The starting design was a 70-residue minibinder that laid its second and third helices, and the loop between them, across a mostly helical surface of dicarbonyl L-xylulose reductase.

Target: MDLGLAGRRALVTGAGKGIGRSTVQALQAAGASVVAVSRTRTDLDSLVRECPGVEPVCVDLGDWEATEKALGNVGPVDLLVNNAAVALLQPFLEVTKEACDTSFQVNFRAVIQVSQIVAKSMIARGVPGAIVNVSSQASQRALTNHSVYWQAPFLFTLLVPVQIRVNAVNPTVVMTPMGRTNWSDPHKAKVMLDRIPLGKFAEVENVVDTILFLLSDRSGMTTGSTVPVDGGFLAT

Starting binder: SKEEERNRLVKELREVIDAVGSDFGEFMIDLIEFVVAYAKFTDKQLDDMIKLLNELIAYLREELAAKRAS

Co-folded model of the target and the binder:
Amino acid sequence: MDLGLAGRRALVTGAGKGIGRSTVQALQAAGASVVAVSRTRTDLDSLVRECPGVEPVCVDLGDWEATEKALGNVGPVDLLVNNAAVALLQPFLEVTKEACDTSFQVNFRAVIQVSQIVAKSMIARGVPGAIVNVSSQASQRALTNHSVYWQAPFLFTLLVPVQIRVNAVNPTVVMTPMGRTNWSDPHKAKVMLDRIPLGKFAEVENVVDTILFLLSDRSGMTTGSTVPVDGGFLAT
Amino acid sequence: SKEEERNRLVKELREVIDAVGSDFGEFMIDLIEFVVAYAKFTDKQLDDMIKLLNELIAYLREELAAKRAS
């Protein structure tokens, strides 16, 4: 199925590794122009070598002013993937203020800021757009604070009147290089796999294919949705 | 009108955000105000926006009350 992404321009955050990096590669292979945002210069350098023509932007999205400066001049973008996240791995009772602040700045505030920059351009140009938010399992574990609950309904409700679709992809364990390392212990893996009806962890391409579909006009009637890519985990 | 109610709630939301001193709220209200200036809302979209605005205001008023009580 042709997703019609050729000639479109996308911005992907968290583009240095894992799901974000593979999304950049898949978008370019589908003929889109891609702005790849990461805080890690060496990841971006290697990505540009693999995918000549990708536009790298090196910025820490936890820094509001640096983000505004770096992204304010990237030009028009019609497709946004919010994939940058930091995990809050501390037990709930031991969570520090610094870890909470960093998690808020990257997982929520930056999503709003980047979406604002991109959406204002879409609105001023009178063009439809699409935003896909990637929910990481690690970033969800300790982030039940009030701001996370409002992100999806806020963006969806606000942007529908201006013809910008907003959807989320909600994977469980995904077998990125880090995921393969983190879940290499067969006893640890079995505890989780026993709870997944398909009996296997998602591959990066499973998530990326869903992201590209939700960015594409082939999902033109899909907005306000959270799409699990979890082998049936949430259904049980 | 529903448009007048929405506009009143946007103003109230900004006032509550200012009273709380919420960086979270500042980011939300900036985009809200931008979309309201540019978009034509259907009745359903106005209903949904009004619901969202009321929920945000109620949430922030609870945060303000909790801070003052502690």
């Amino acid at each position: 199925m042709d997703l019609g992404l050729a000639g479109r321009r996308a911005l992907v955050t968290g583009a240095g590794k894992g799901i974000g990096r593979s999304t950049v590669q898949a978008l370019q292979a589908a003929g889109a122009s891609v702005v790849a945002v990461s805080r890690t210069r060496t990841d971006l350098d290697s990505l540009v070598r693999e995918c000549p023509g990708v536009e790298p932007v090196c910025v820490d999205l936890g820094d509001w002013e640096a983000t505004e400066k770096a992204l304010g001049n990237v030009g028009p973008v019609d497709l946004l993937v919010n994939n940058a996240a930091v995990a809050l791995l501390q037990p709930f009772l031991e969570v520090t203020k610094e870890a909470c602040d960093t998690s808020f700045q990257v997982n929520f505030r930056a999503v709003i800021q980047v979406s604002q920059i991109v959406a204002k351009s879409m609105i001023a140009r009178g063009v439809p757009g699409a935003i896909v938010n990637v929910s990481s399992q690690a970033s969800q574990r300790a982030l039940t604070n009030h701001s996370v609950y409002w992100q999806a309904p806020f963006l969806f409700t606000l942007l529908v009147p201006v013809q910008i679709r907003v959807n989320a992809v909600n994977p469980t364990v995904v077998m990125t290089p880090m995921g393969r390392t983190n879940w290499s212990d067969p006893h640890k893996a079995k505890v989780m796999l026993d709870r997944i009806p398909l009996g296997k962890f998602a591959e990066v391409e499973n998530v990326v294919d869903t992201i590209l579909f939700l960015l594409s006009d082939r999902s033109g009637m899909t907005t306000g949705s959270t799409v699990p890519v979890d082998g049936g985990f949430l259904a049980t | 009108s529903k448009e007048e109610e929405r506009n009143r709630l946007v103003k109230e939301l900004r006032e509550v955000i200012d009273a709380v001193g919420s960086d979270f709220g500042e980011f939300m209200i900036d985009l809200i105000e931008f979309v309201v200036a540019y978009a034509k809302f259907t009745d359903k979209q106005l209903d949904d926006m009004i619901k969202l605005l009321n929920e945000l205001i109620a949430y922030l008023r609870e945060e303000l009350a909790a801070k003052r009580a502690s």

Every structure and outcome here reflects a computed view of the interface, and none was measured in a lab.

On the binder's second helix, F24 and F27 sat against a patch around the target's F108 and I112, while M28, L31, I32 and V35 covered target F154 and L158. Binder F34 and Y38 reached target I123, and the loop rested on target P161. The third helix ran back past target T157 to W150 and H146. This design was the first incumbent, the one to mutate and compare against until something beat it.

With F24→Y/V35→F in round 1, the predicted complex seemed far more loosely bound. Binder F24 had touched target F104, F108 and W150, and binder V35 had touched target L158, but the variant could not be placed reliably. Either a hydroxyl in a greasy patch or extra bulk at position 35 could have been responsible.

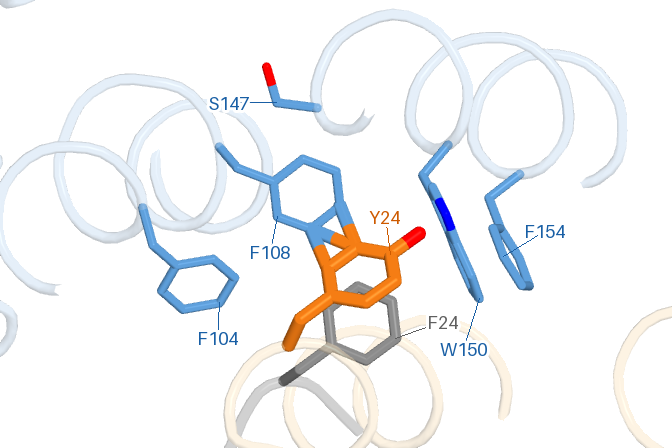
Binder F24→Y near target F104, F108 and W150, with the old side chain gray, the new one orange and target residues blue. These views use one predicted model apiece and draw its polar contacts as dashes; the text counts only contacts that most of the models share.

For D48→Y in round 2, the computed binding verdict was unfavorable. Binder D48, on the third helix, had only grazed target T157. The tyrosine variant had no dependable binding position, and so faint an original contact does not explain the loss.

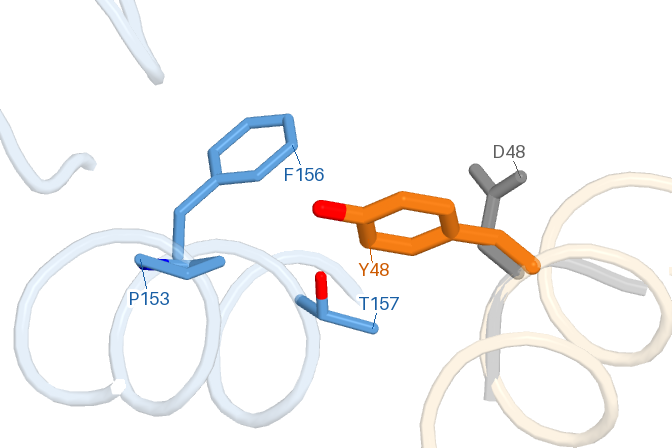
Binder D48→Y, overlaid on the earlier design's pose, beside target P153, F156 and T157.

Following V35→S/L52→F in round 3, the binder was expected to hold the target far less tightly. Binder V35 had leaned on target L158, and binder L52 on target F154 and T157, but the new arrangement was uncertain. Serine gives up nonpolar surface and phenylalanine needs more room, so either might have hurt. The starting design remained the incumbent.

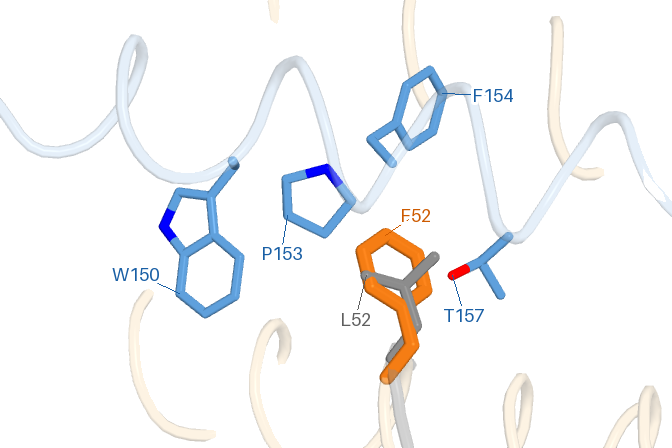
Binder L52→F, overlaid on the earlier design's pose, with target W150, P153, F154 and T157.

In round 4, the binder bearing F34→Y/L56→M was predicted to stick better than the incumbent. Binder Y34 kept the old ring's contacts with target K120 and I123. On the third helix, M56 reached target F154 as well as W150, which leucine had already touched. Elsewhere, binder F24, F27 and L31 picked up target R109, Q116 and K120, respectively. Flexible methionine may fit well between aromatic rings, though neither mutation was tested alone. Both were carried forward.

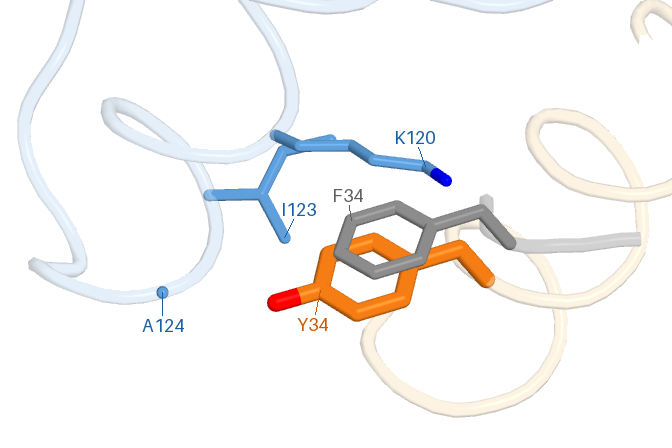
Binder F34→Y alongside target K120, I123 and A124.

Round 5 brought Y34→Q/E55→R, which left the modelled binder less potent at binding than the incumbent. Binder Y34 had lain against target K120 and I123, while E55, on the binder's third helix, only brushed target Y149 and W150. No trustworthy placement emerged for the variant. Losing the ring's broad surface is a plausible cause, but so is the charge reversal.

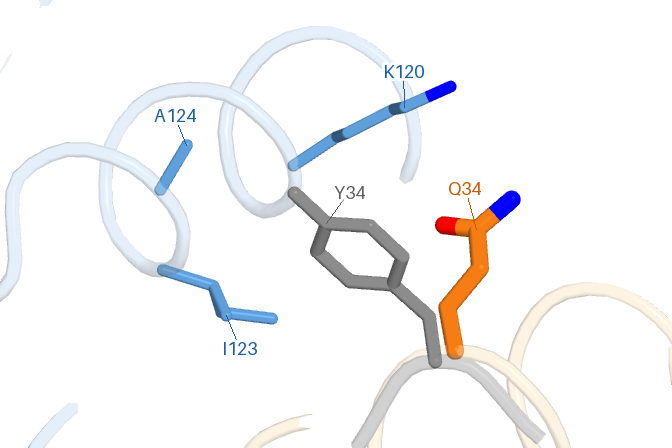
Binder Y34→Q with target K120, I123 and A124.

Round 6 altered the binder by D30→Y, and its predicted grip loosened. On the second helix, D30 had been in marginal contact with target Q116 and K120. Tyrosine both lay against K120 and hydrogen-bonded to it, while binder L31 lost touch with that lysine. A negative charge near the lysine may have been worth more than the new hydrogen bond.

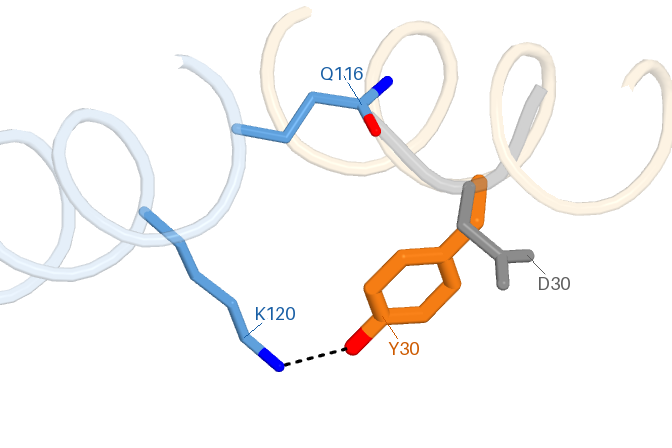
Binder D30→Y next to target Q116 and K120.

With I32→F in round 7, the modelled complex seemed more loosely bound. Binder I32 had touched both target F154 and L158, whereas phenylalanine kept only L158. Binder M49 gained target T157, but binder L31, A39 and Q45 lost target K120, P161 and V160, respectively. Such scattered losses suggest that the larger ring shifted how the binder sat.

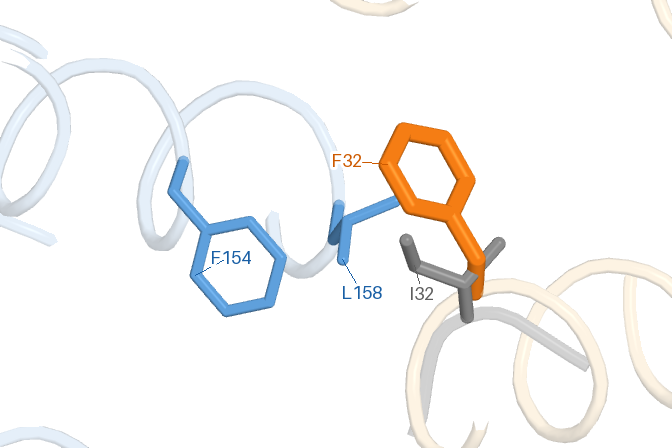
Binder I32→F beside target F154 and L158.

For Y38→R in round 8, the predicted binding verdict was favorable. At the end of the binder's second helix, arginine rested against target I123 just as tyrosine had, so the contacts do not explain the gain. Arginine's long carbon stem can preserve packing while its charged tip stays in water, which may suit this site. R38 joined Y34 and M56 in the incumbent.

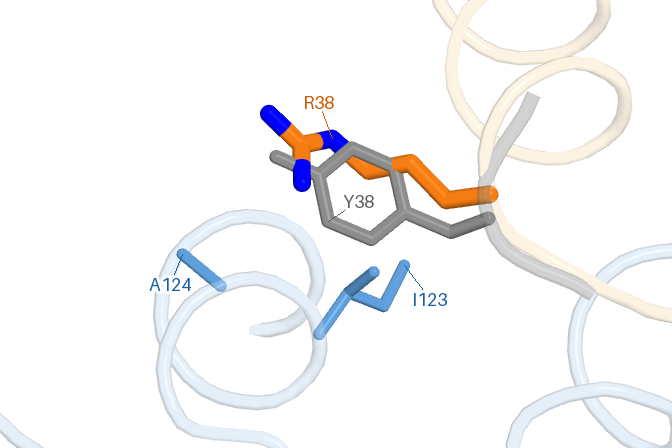
Binder Y38→R near target I123 and A124.

Following F27→Y/L52→V in round 9, the design was expected to bind less tightly. Binder F27 had contacted target W64, Q113 and Q116, but tyrosine kept only W64, adding a hydrogen bond to it. The shorter binder V52 held target T157 and let go of F154. Binder F24 also traded target W64 for F104 and W150, and binder M56 lost W150. The lost packing may have outweighed the hydrogen bond, though the two mutations cannot be separated.

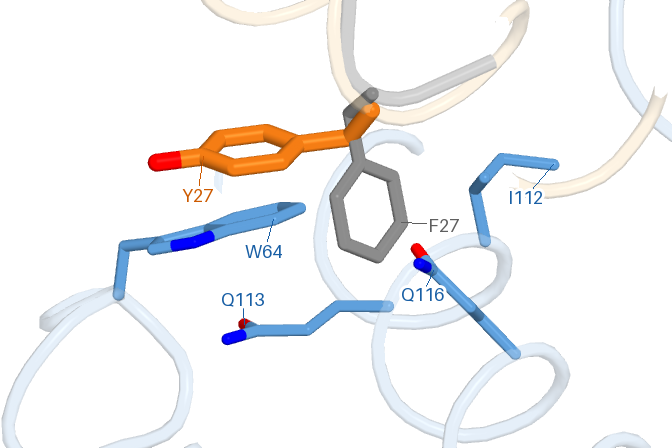
Binder F27→Y among target W64, I112, Q113 and Q116.

In round 10, the binder bearing L31→I/Y59→S was predicted to stick about as well as the incumbent. Binder I31 retained target Q116, F154 and L158, dropping K120. On the third helix, S59 kept target W150 but gave up H146 and S147, while binder F24 gained target F104. The lost contacts were apparently dispensable or offset, and neither mutation was kept.

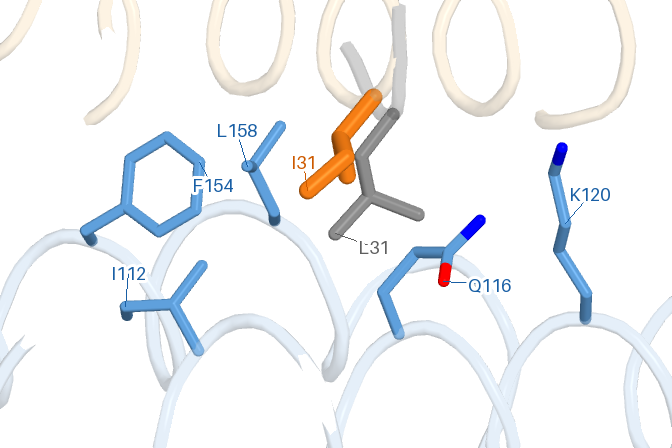
Binder L31→I with target Q116, K120, F154 and L158.

Round 11 brought I32→L/F41→D, which made the design far less potent at binding in the prediction. Binder I32 had nestled against target F154 and L158, and F41, in the binder's loop, against target P161. Where the variant sat was unclear. Replacing a ring on proline with a charged group is the more drastic chemistry, but leucine's different shape may also have mattered.

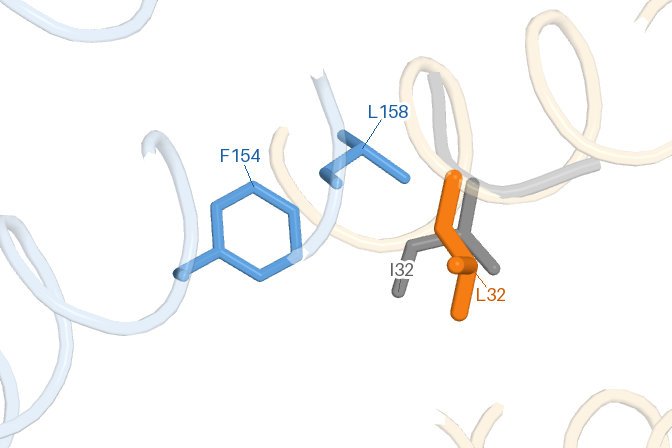
Binder I32→L next to target F154 and L158.

Round 12 altered the binder by L52→V/Y59→E, and its computed grip weakened. Binder V52 again kept target T157 and lost F154. Binder E59 hydrogen-bonded to target S147 but gave up the tyrosine's contacts with H146 and W150, and binder F24 swapped target W64 for W150. Both valine variants had now fared worse, which hints that position 52 needs leucine's reach, although each carried a second mutation.

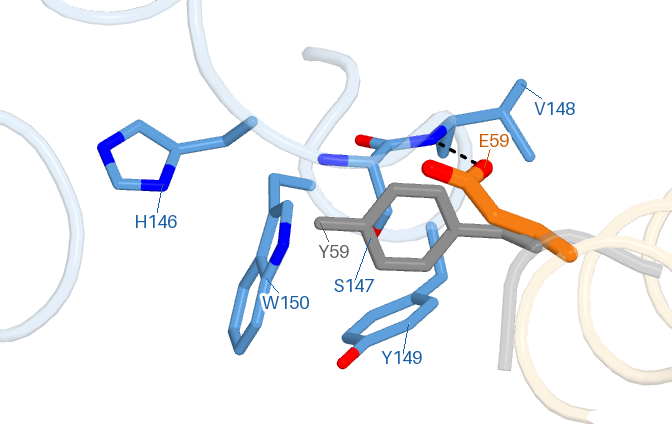
Binder Y59→E alongside target H146, S147 and W150.

With V35→W in round 13, the predicted complex seemed far more loosely bound. Binder V35 had sat on target L158, and the tryptophan variant found no convincing fit. This mutation came alone, so the loss belongs to position 35, probably through crowding. The earlier paired losses with phenylalanine and serine are consistent with a site that prefers something both small and nonpolar.

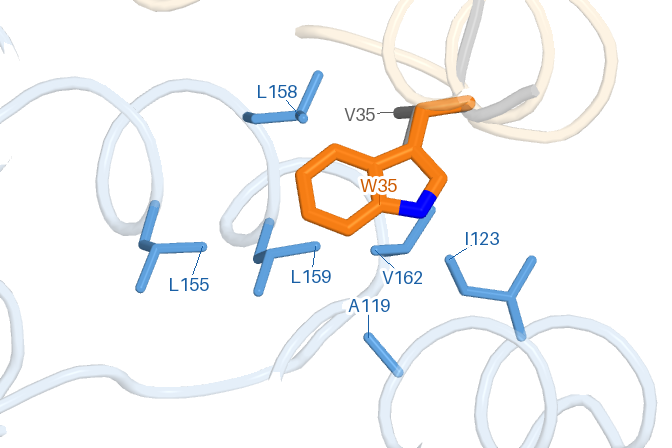
Binder V35→W, overlaid on the earlier design's pose, among target A119, I123, L155, L158 and L159.

For F24→Q/L31→S in round 14, the computed binding verdict was strongly unfavorable. In the incumbent, F24 touched target W64, F108, R109 and I112, and binder L31 spanned target Q116, K120, F154 and L158. The variant could not be positioned with any certainty. Making both residues polar probably stripped too much hydrophobic surface from the second helix.

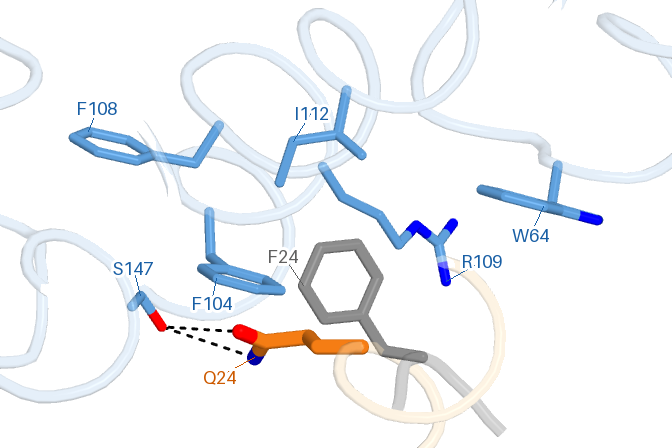
Binder F24→Q near target W64, F104, F108, R109 and I112.

Following F24→V in round 15, the binder was expected to hold the target far more tightly. Valine kept target F108, R109 and I112 and exchanged W64 for F104. Binder D23 gained a salt bridge with target R109, binder F27 settled against the same arginine, and binder D30 hydrogen-bonded to target Q116, although binder L31 lost target K120. A smaller side chain that was still hydrophobic may have let the helix seat better and its neighbors engage. This variant became the incumbent.

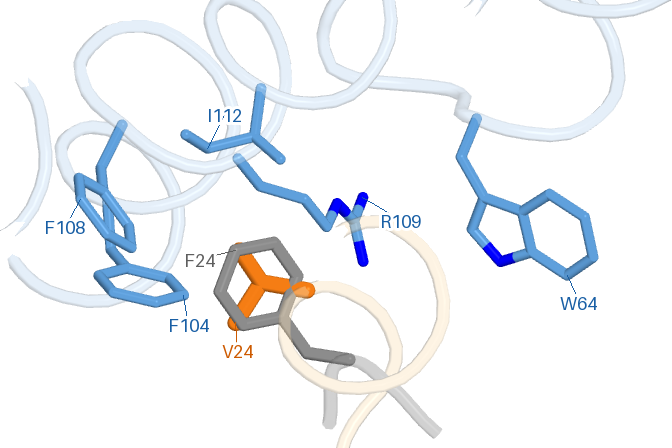
Binder F24→V with target W64, F104, F108, R109 and I112.

The best design overall carried F24→V/F34→Y/Y38→R/L56→M, and its predicted binding was far better than that of the start.

Final binder: SKEEERNRLVKELREVIDAVGSDVGEFMIDLIEYVVARAKFTDKQLDDMIKLLNEMIAYLREELAAKRAS

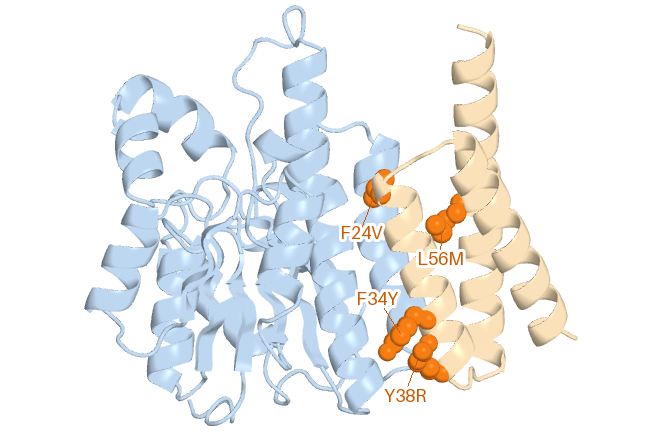
The whole final complex, with the target pale blue, the binder pale orange and side chains that differ from the start as orange spheres.

Against this target, the predictions favor a second helix with compact hydrophobic side chains: valine at binder position 24 for the target's F104, F108 and I112 patch, then leucine (or perhaps isoleucine) at 31, isoleucine at 32 and valine at 35 around target F154 and L158. The best design also had rings at binder positions 27, 34 and 41, and leucine at 52 and methionine at 56 over target W150 and F154, though the evidence for these comes from paired mutations. Around that core, the predictions favor acidic residues at binder 23 and 30, facing target R109 and K120, and arginine at binder 38 against target I123.

They argue against large rings at binder positions 32 and 35, against tyrosine in place of the aspartates at 30 and 48 and, more tentatively, against shortening 52 or making the core and loop contacts polar. They also give no reason to trade packing or a complementary charge for a lone hydrogen bond.